# A helical minibinder against an Acinetobacter histidine kinase

The target is a histidine kinase from Acinetobacter, possibly a single domain of it: MNSILDINSHNTMTAEEILDEIRFPIQNLEQTLSVLTKLSIQHEITSEELNALLNTLHHQVVQIAKAI

The starting binder has 94 residues: SDEEIDEIIEEIDKAIDRIYEKLLEKQEDSSPSIRKEILRLKNAMKRMVDVVVSFAEIIGDEEVEENLLERLLEMFEELYDIIEEEDDEEEDDD

Predicted structure:
Amino acid sequence: MNSILDINSHNTMTAEEILDEIRFPIQNLEQTLSVLTKLSIQHEITSEELNALLNTLHHQVVQIAKAI
Amino acid sequence: SDEEIDEIIEEIDKAIDRIYEKLLEKQEDSSPSIRKEILRLKNAMKRMVDVVVSFAEIIGDEEVEENLLERLLEMFEELYDIIEEEDDEEEDDD
Repeated sequence: MNSILDINSHNTMTAEEILDEIRFPIQNLEQTLSVLTKLSIQHEITSEELNALLNTLHHQVVQIAKAI
Repeated sequence: SDEEIDEIIEEIDKAIDRIYEKLLEKQEDSSPSIRKEILRLKNAMKRMVDVVVSFAEIIGDEEVEENLLERLLEMFEELYDIIEEEDDEEEDDD
């Protein structure tokens, strides 16, 4: 319901509209992962923090995939 | 064990590849730009696995690593199911 104004009606979207919905979030996901990769060389995090990061990344992936 | 971790990673890779193939199938007739973004998404999902492995190595607890990787597998299997359900449903009220 909260997503009514978003991408759930994508079966009527043009290719340009799909691209506009996914390009920037994918770039953000890539940049976030690049930062996490760098941190994983130098810094400890707790298992709880890692789990929270995973949940956040998963949510982003789900939102991107739903737009496609 | 190292063997159990490797097996879970292989299953995650298979799940990611199935998601990638399904998304490509949905956009088979779309522009190359969309298919390129789908490939970027696949590569990002595979990097999530690498991030978990790298941090778990620092944590130094093999059981934590296995549990997090099993959770990733569940997440990607759930994602595949979500994508499959959207193909079968044309309802706008779900």

The site is largely helical. Binder helix 2 lies along a nonpolar surface that includes target Leu19, Ile22, Leu33, Leu50 and Val61. Helix 3 runs past target Asn51, Asn55 and His58, while helix 1 meets the last target residue, Ile68.

All structures and binding outcomes here come from computation, and none has been measured. Each mutant is compared with the baseline, the best design up to that point.

## Leucine 23 to tyrosine

Changing leucine 23 to tyrosine, in binder helix 1, is predicted to weaken binding greatly. Leucine packs against target Ala65 and Ile68. Tyrosine keeps both contacts and adds a hydrogen bond to the Ala65 backbone, so the contacts do not explain the loss, though the larger ring may fit poorly. Leu23 stays.

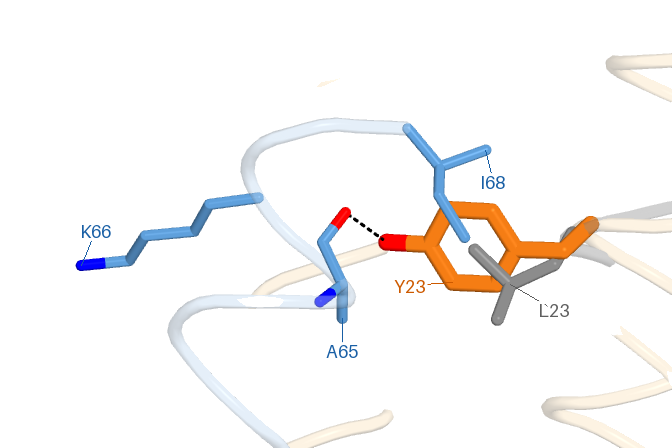
Leucine 23 to tyrosine beside target Ala65, Lys66 and Ile68, with the old side chain gray, the new one orange and target residues blue. Here and below, any dashes link polar atoms that lie close in one sampled model; some don't hold up in repeat predictions, and the text doesn't count them.

## Valine 64 to proline

Mutating binder valine 64 to proline leaves predicted affinity about the same. This helix 3 position loses its contact with target Ser47, and binder Leu68 loses target Asn51. Binder Ile59 and Glu62 gain contacts around target Thr46, which may compensate. The baseline keeps valine.

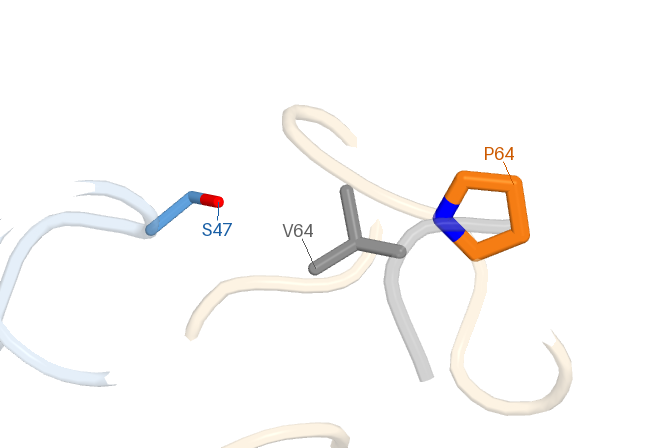
Valine 64 to proline, shown with target Ser47.

## Glutamate 37 to serine

With glutamate 37 changed to serine in binder helix 2, predicted affinity hardly moves. Glutamate rests against target Ile22 and Arg23, whereas the short serine only grazes Leu19, Ile22 and Ile26. The original packing appears dispensable, and the mutation is not adopted.

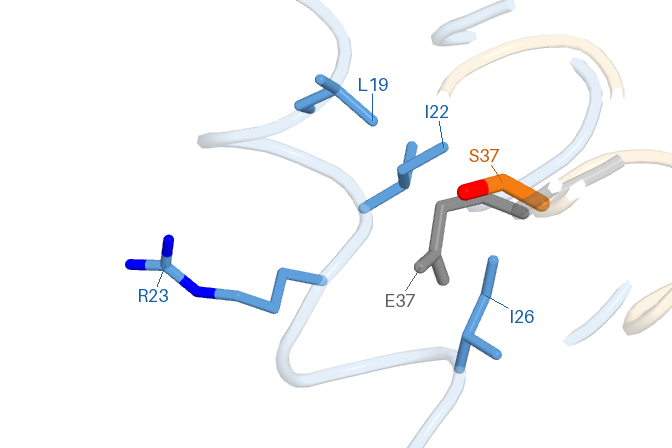
Glutamate 37 to serine, with target Leu19, Ile22, Arg23 and Ile26.

## Isoleucine 34 to lysine

Replacing binder isoleucine 34 with lysine decreases predicted affinity. From helix 2, isoleucine covers target Ala15, Ile18 and Leu19. Lysine retains only Ile18, although binder Glu37 picks up Leu19. A flexible, charged side chain is probably a poor match for this nonpolar patch, and Ile34 remains.

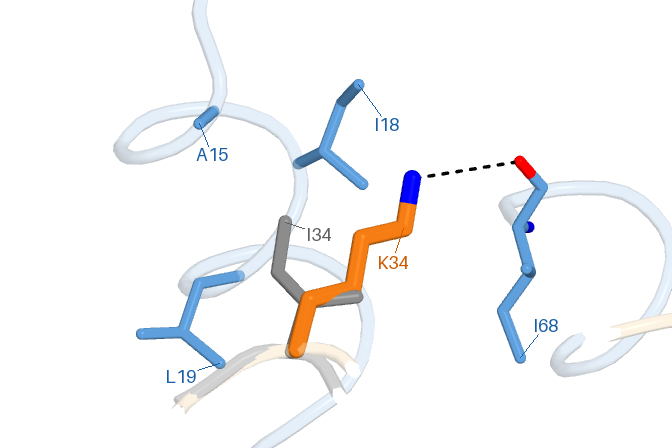
Isoleucine 34 to lysine, with target Ala15, Ile18, Leu19 and Ile68.

## Phenylalanine 55 to leucine

The mutation of phenylalanine 55 to leucine, in binder helix 2, brings a large decrease in predicted affinity. The ring contacts target Leu36, Leu39, Ser40, Ile45 and Leu50. Leucine no longer reaches Leu36 or Leu39, and its side chain cannot form hydrogen bonds in exchange. That uncompensated loss is a plausible cause, and the mutant is set aside.

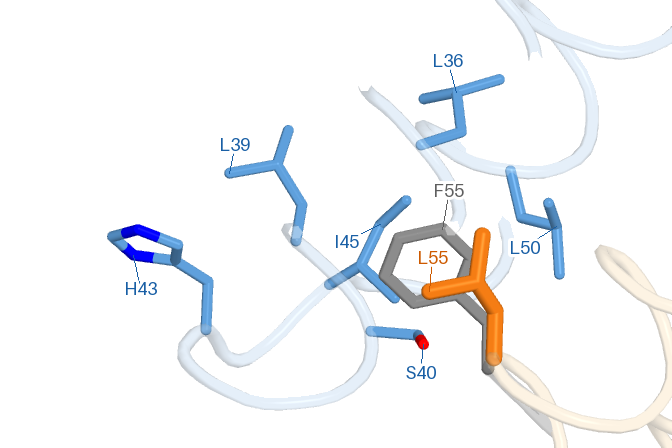
Phenylalanine 55 to leucine, among target Leu36, Leu39, Ser40, His43, Ile45 and Leu50.

## Phenylalanine 55 to glutamine

Changing binder phenylalanine 55 to glutamine has little effect on predicted affinity. Glutamine also gives up target Leu36 and Leu39, but it hydrogen bonds to the backbone of Ser40, His43 and Ile45, where a helix gives way to a loop. Backbone groups at helix ends often lack partners, so these bonds may repay the lost packing. The baseline retains Phe55.

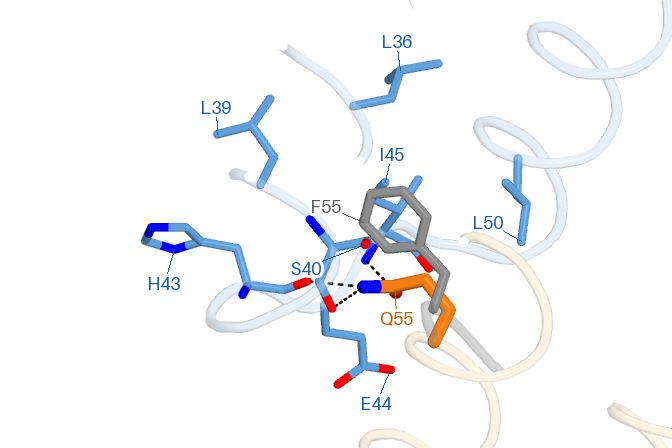
Phenylalanine 55 to glutamine, among target Leu36, Leu39, Ser40, His43, Glu44, Ile45 and Leu50.

## Arginine 71 to glutamine

Predicted affinity holds steady when arginine 71, in binder helix 3, becomes glutamine. Both side chains hydrogen bond to target Asn51 and Asn55. These neutral amides seem to have no particular need for a charged partner. Arg71 is kept.

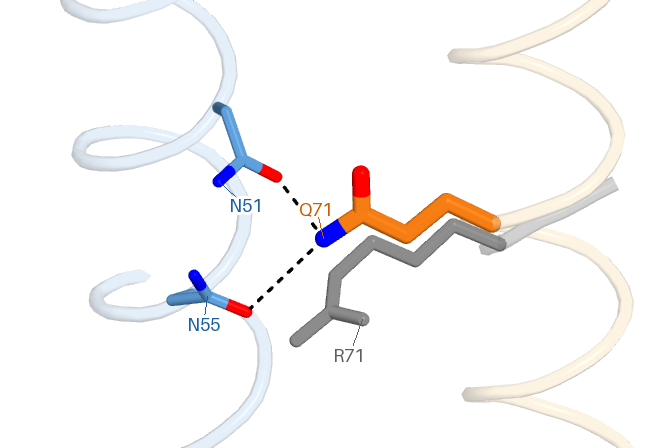
Arginine 71 to glutamine, facing target Asn51 and Asn55.

## Leucine 41 to tyrosine

Mutating leucine 41 to tyrosine, in binder helix 2, makes no clear difference to predicted affinity. Tyrosine preserves the packing on target Val61 and Ile64, extends to Ile26, Ala65 and Ile68, and hydrogen bonds to the Val61 backbone. Contacts shift elsewhere too, with binder Arg40, Leu68 and Met75 each losing a partner, which may offset the gains. Leucine stays.

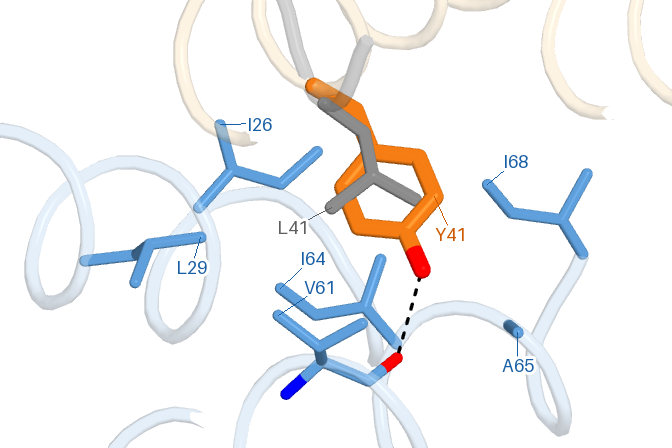
Leucine 41 to tyrosine, with target Ile26, Leu29, Val61, Ile64, Ala65 and Ile68.

## Arginine 47 to histidine

Replacing arginine 47 with histidine, in binder helix 2, is predicted to strengthen binding. Arginine packs on target Leu33 and Ser34 and hydrogen bonds to Ser34. Histidine keeps Leu33 and bonds to Thr37 instead, while binder Leu68 loses target Leu50. A compact ring may suit this uncharged patch better than a long, charged chain. This mutant becomes the baseline.

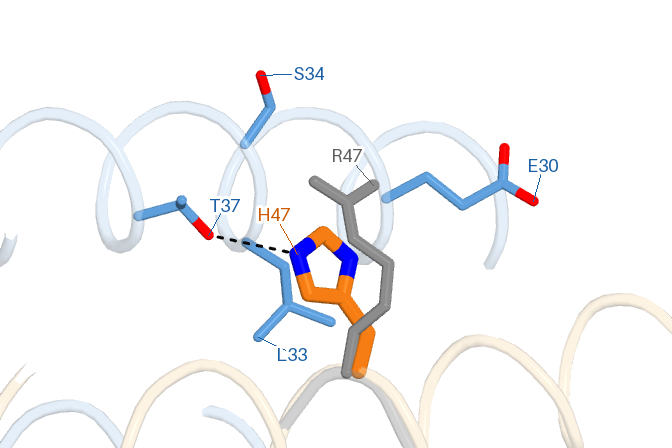
Arginine 47 to histidine, with target Glu30, Leu33, Ser34 and Thr37.

## Methionine 75 to glutamine

When methionine 75 in binder helix 3 becomes glutamine, predicted affinity increases. In the baseline, methionine packs against target Asn55 and His58. Glutamine keeps the His58 contact and hydrogen bonds to Asn55, and binder Met48 now reaches His58 too. Pairing one amide with another likely serves this polar stretch better than packing alone. Gln75 joins His47 in the baseline.

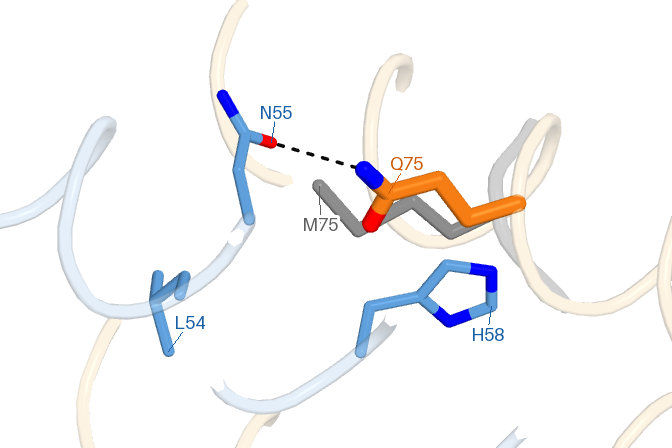
Methionine 75 to glutamine, with target Leu54, Asn55 and His58.

## Arginine 71 to glutamine, alongside His47 and Gln75

In this background, changing binder arginine 71 to glutamine again leaves predicted affinity essentially level. Arginine now hydrogen bonds only to target Asn55, while glutamine bonds to both Asn51 and Asn55. The extra partner brings no evident advantage, and arginine remains.

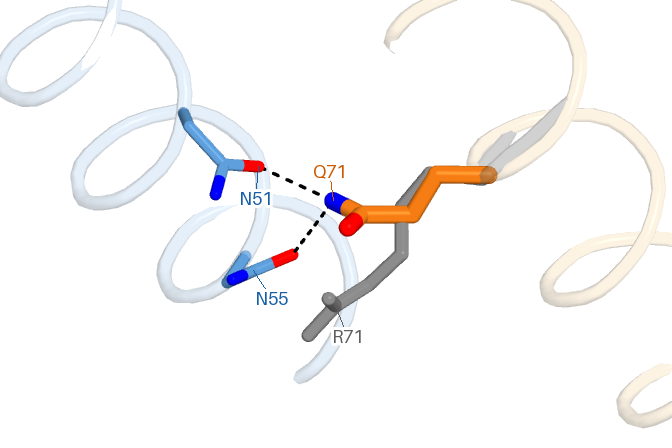
Arginine 71 to glutamine, shown with target Asn51 and Asn55.

## Glutamate 65 to methionine

Mutating glutamate 65 to methionine, in binder helix 3, is predicted to weaken binding. Neither residue makes a lasting contact with the target. Elsewhere, binder Leu23 loses target Ala65 and binder Met48 loses Leu54 and His58, while binder Val52 and Phe55 gain packing. The effect is presumably indirect, and these mixed shifts do not settle its cause. Glu65 is retained.

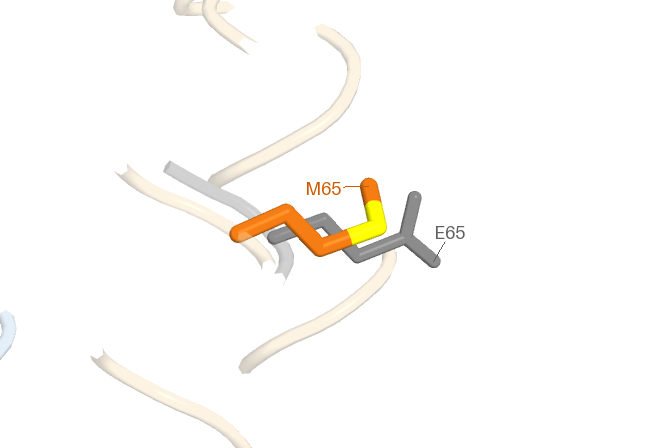
Glutamate 65 to methionine, with no target residue near enough to be drawn.

## Glutamate 37 to leucine

Predicted affinity is little changed by mutating binder glutamate 37 to leucine. In the current baseline, glutamate packs on target Ile22 and forms a salt bridge with Arg23. Leucine trades that bridge for packing across Leu19, Ile22, Arg23 and Ile26. Together with the serine mutant, this suggests a permissive position. Glutamate stays.

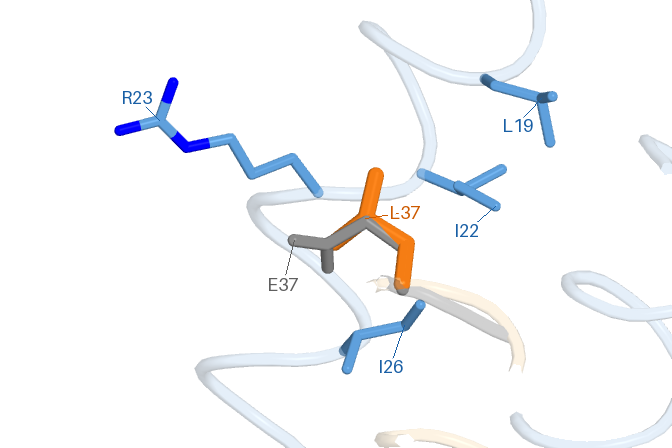
Glutamate 37 to leucine, with target Leu19, Ile22, Arg23 and Ile26.

## Glutamate 86 to glycine

Changing glutamate 86 to glycine, in binder helix 3, is about neutral for predicted affinity. Glutamate only brushes target Lys66, and glycine has no persistent contact. Despite their opposite charges, the original pair seems to contribute little. The baseline is unchanged.

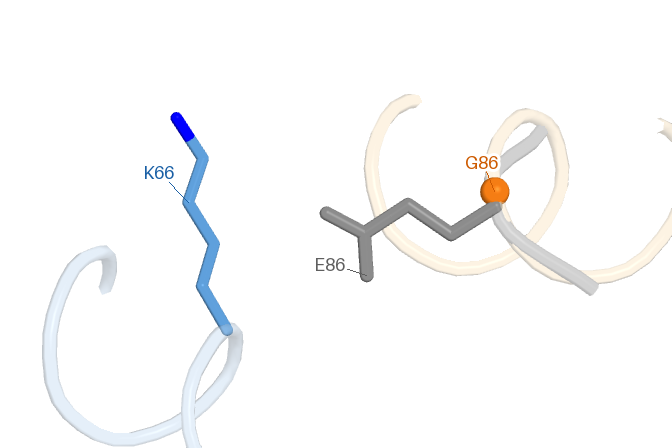
Glutamate 86 to glycine, shown with target Lys66.

## Valine 64 to glutamine

With binder valine 64 mutated to glutamine, predicted affinity stays much as it was. Valine makes only marginal contact with target Ser47 in this baseline, whereas glutamine packs against it and forms a hydrogen bond. A bond at the rim may do little more than replace one to water. Val64 remains.

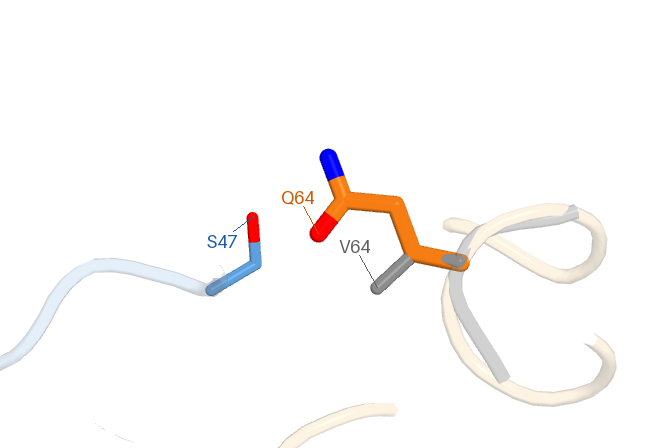
Valine 64 to glutamine, beside target Ser47.

## Glutamine 27 to tryptophan

Replacing glutamine 27 with tryptophan, in binder helix 1, gives a similar predicted affinity. Both residues pack on target Ile68 and hydrogen bond to its backbone, and the indole also reaches Ala15 and Ile18. Contact with target Ala65 passes from binder Leu23 to Leu41. The added bulk appears tolerated without benefit, and Gln27 is kept.

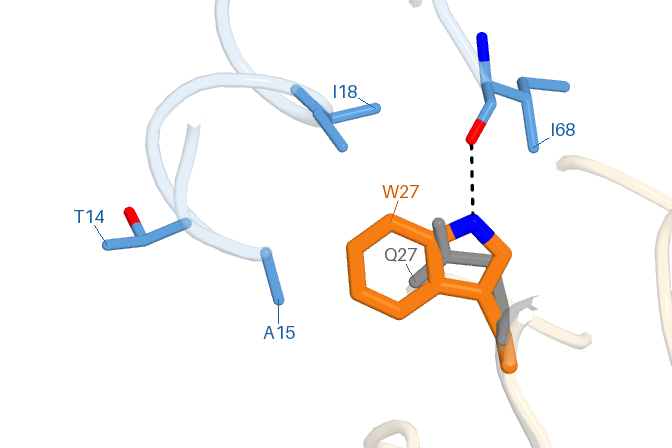
Glutamine 27 to tryptophan, with target Thr14, Ala15, Ile18 and Ile68.

## The resulting design

The best design carries two mutations, arginine 47 to histidine and methionine 75 to glutamine. It is predicted to bind more strongly than the starting binder, and its interface is modelled with confidence.

Its sequence is: SDEEIDEIIEEIDKAIDRIYEKLLEKQEDSSPSIRKEILRLKNAMKHMVDVVVSFAEIIGDEEVEENLLERLLEQFEELYDIIEEEDDEEEDDD

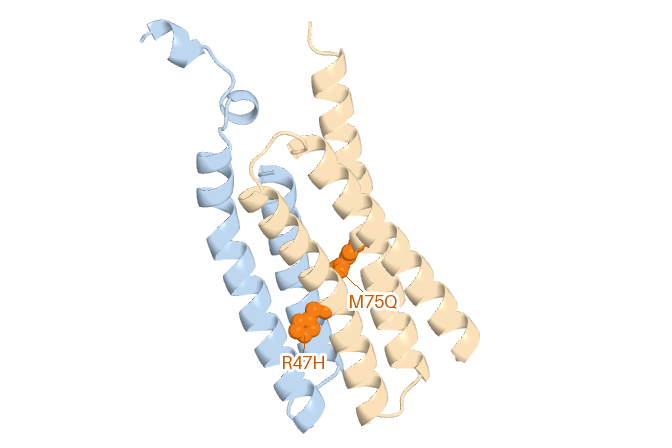
The final complex, with the target pale blue, the binder pale orange and the side chains that differ from the start as orange spheres.

## What this target wants from a binder

The predictions favor a nonpolar core bordered by well-placed polar groups. Binder Leu23 against target Ala65 and Ile68, and binder Ile34 against Ala15, Ile18 and Leu19, favor aliphatic side chains over the replacements tried. Binder Leu41, Ala44, Met45 and Met48 fill out the modelled core, though only position 41 is tested. Position 55 does well with either a phenyl ring or a glutamine that bonds to the target backbone.

The predicted gains come from histidine at binder position 47, between target Leu33 and Thr37, and glutamine at 75, beside target Asn55 and His58. Binder positions 27, 37, 41, 64, 71 and 86 tolerate the substitutions tried, and extra contacts there earn no clear reward.

The predictions argue against tyrosine at binder position 23, lysine at 34 and leucine at 55. They also disfavor methionine at 65, even though that position has no stable contact with the target.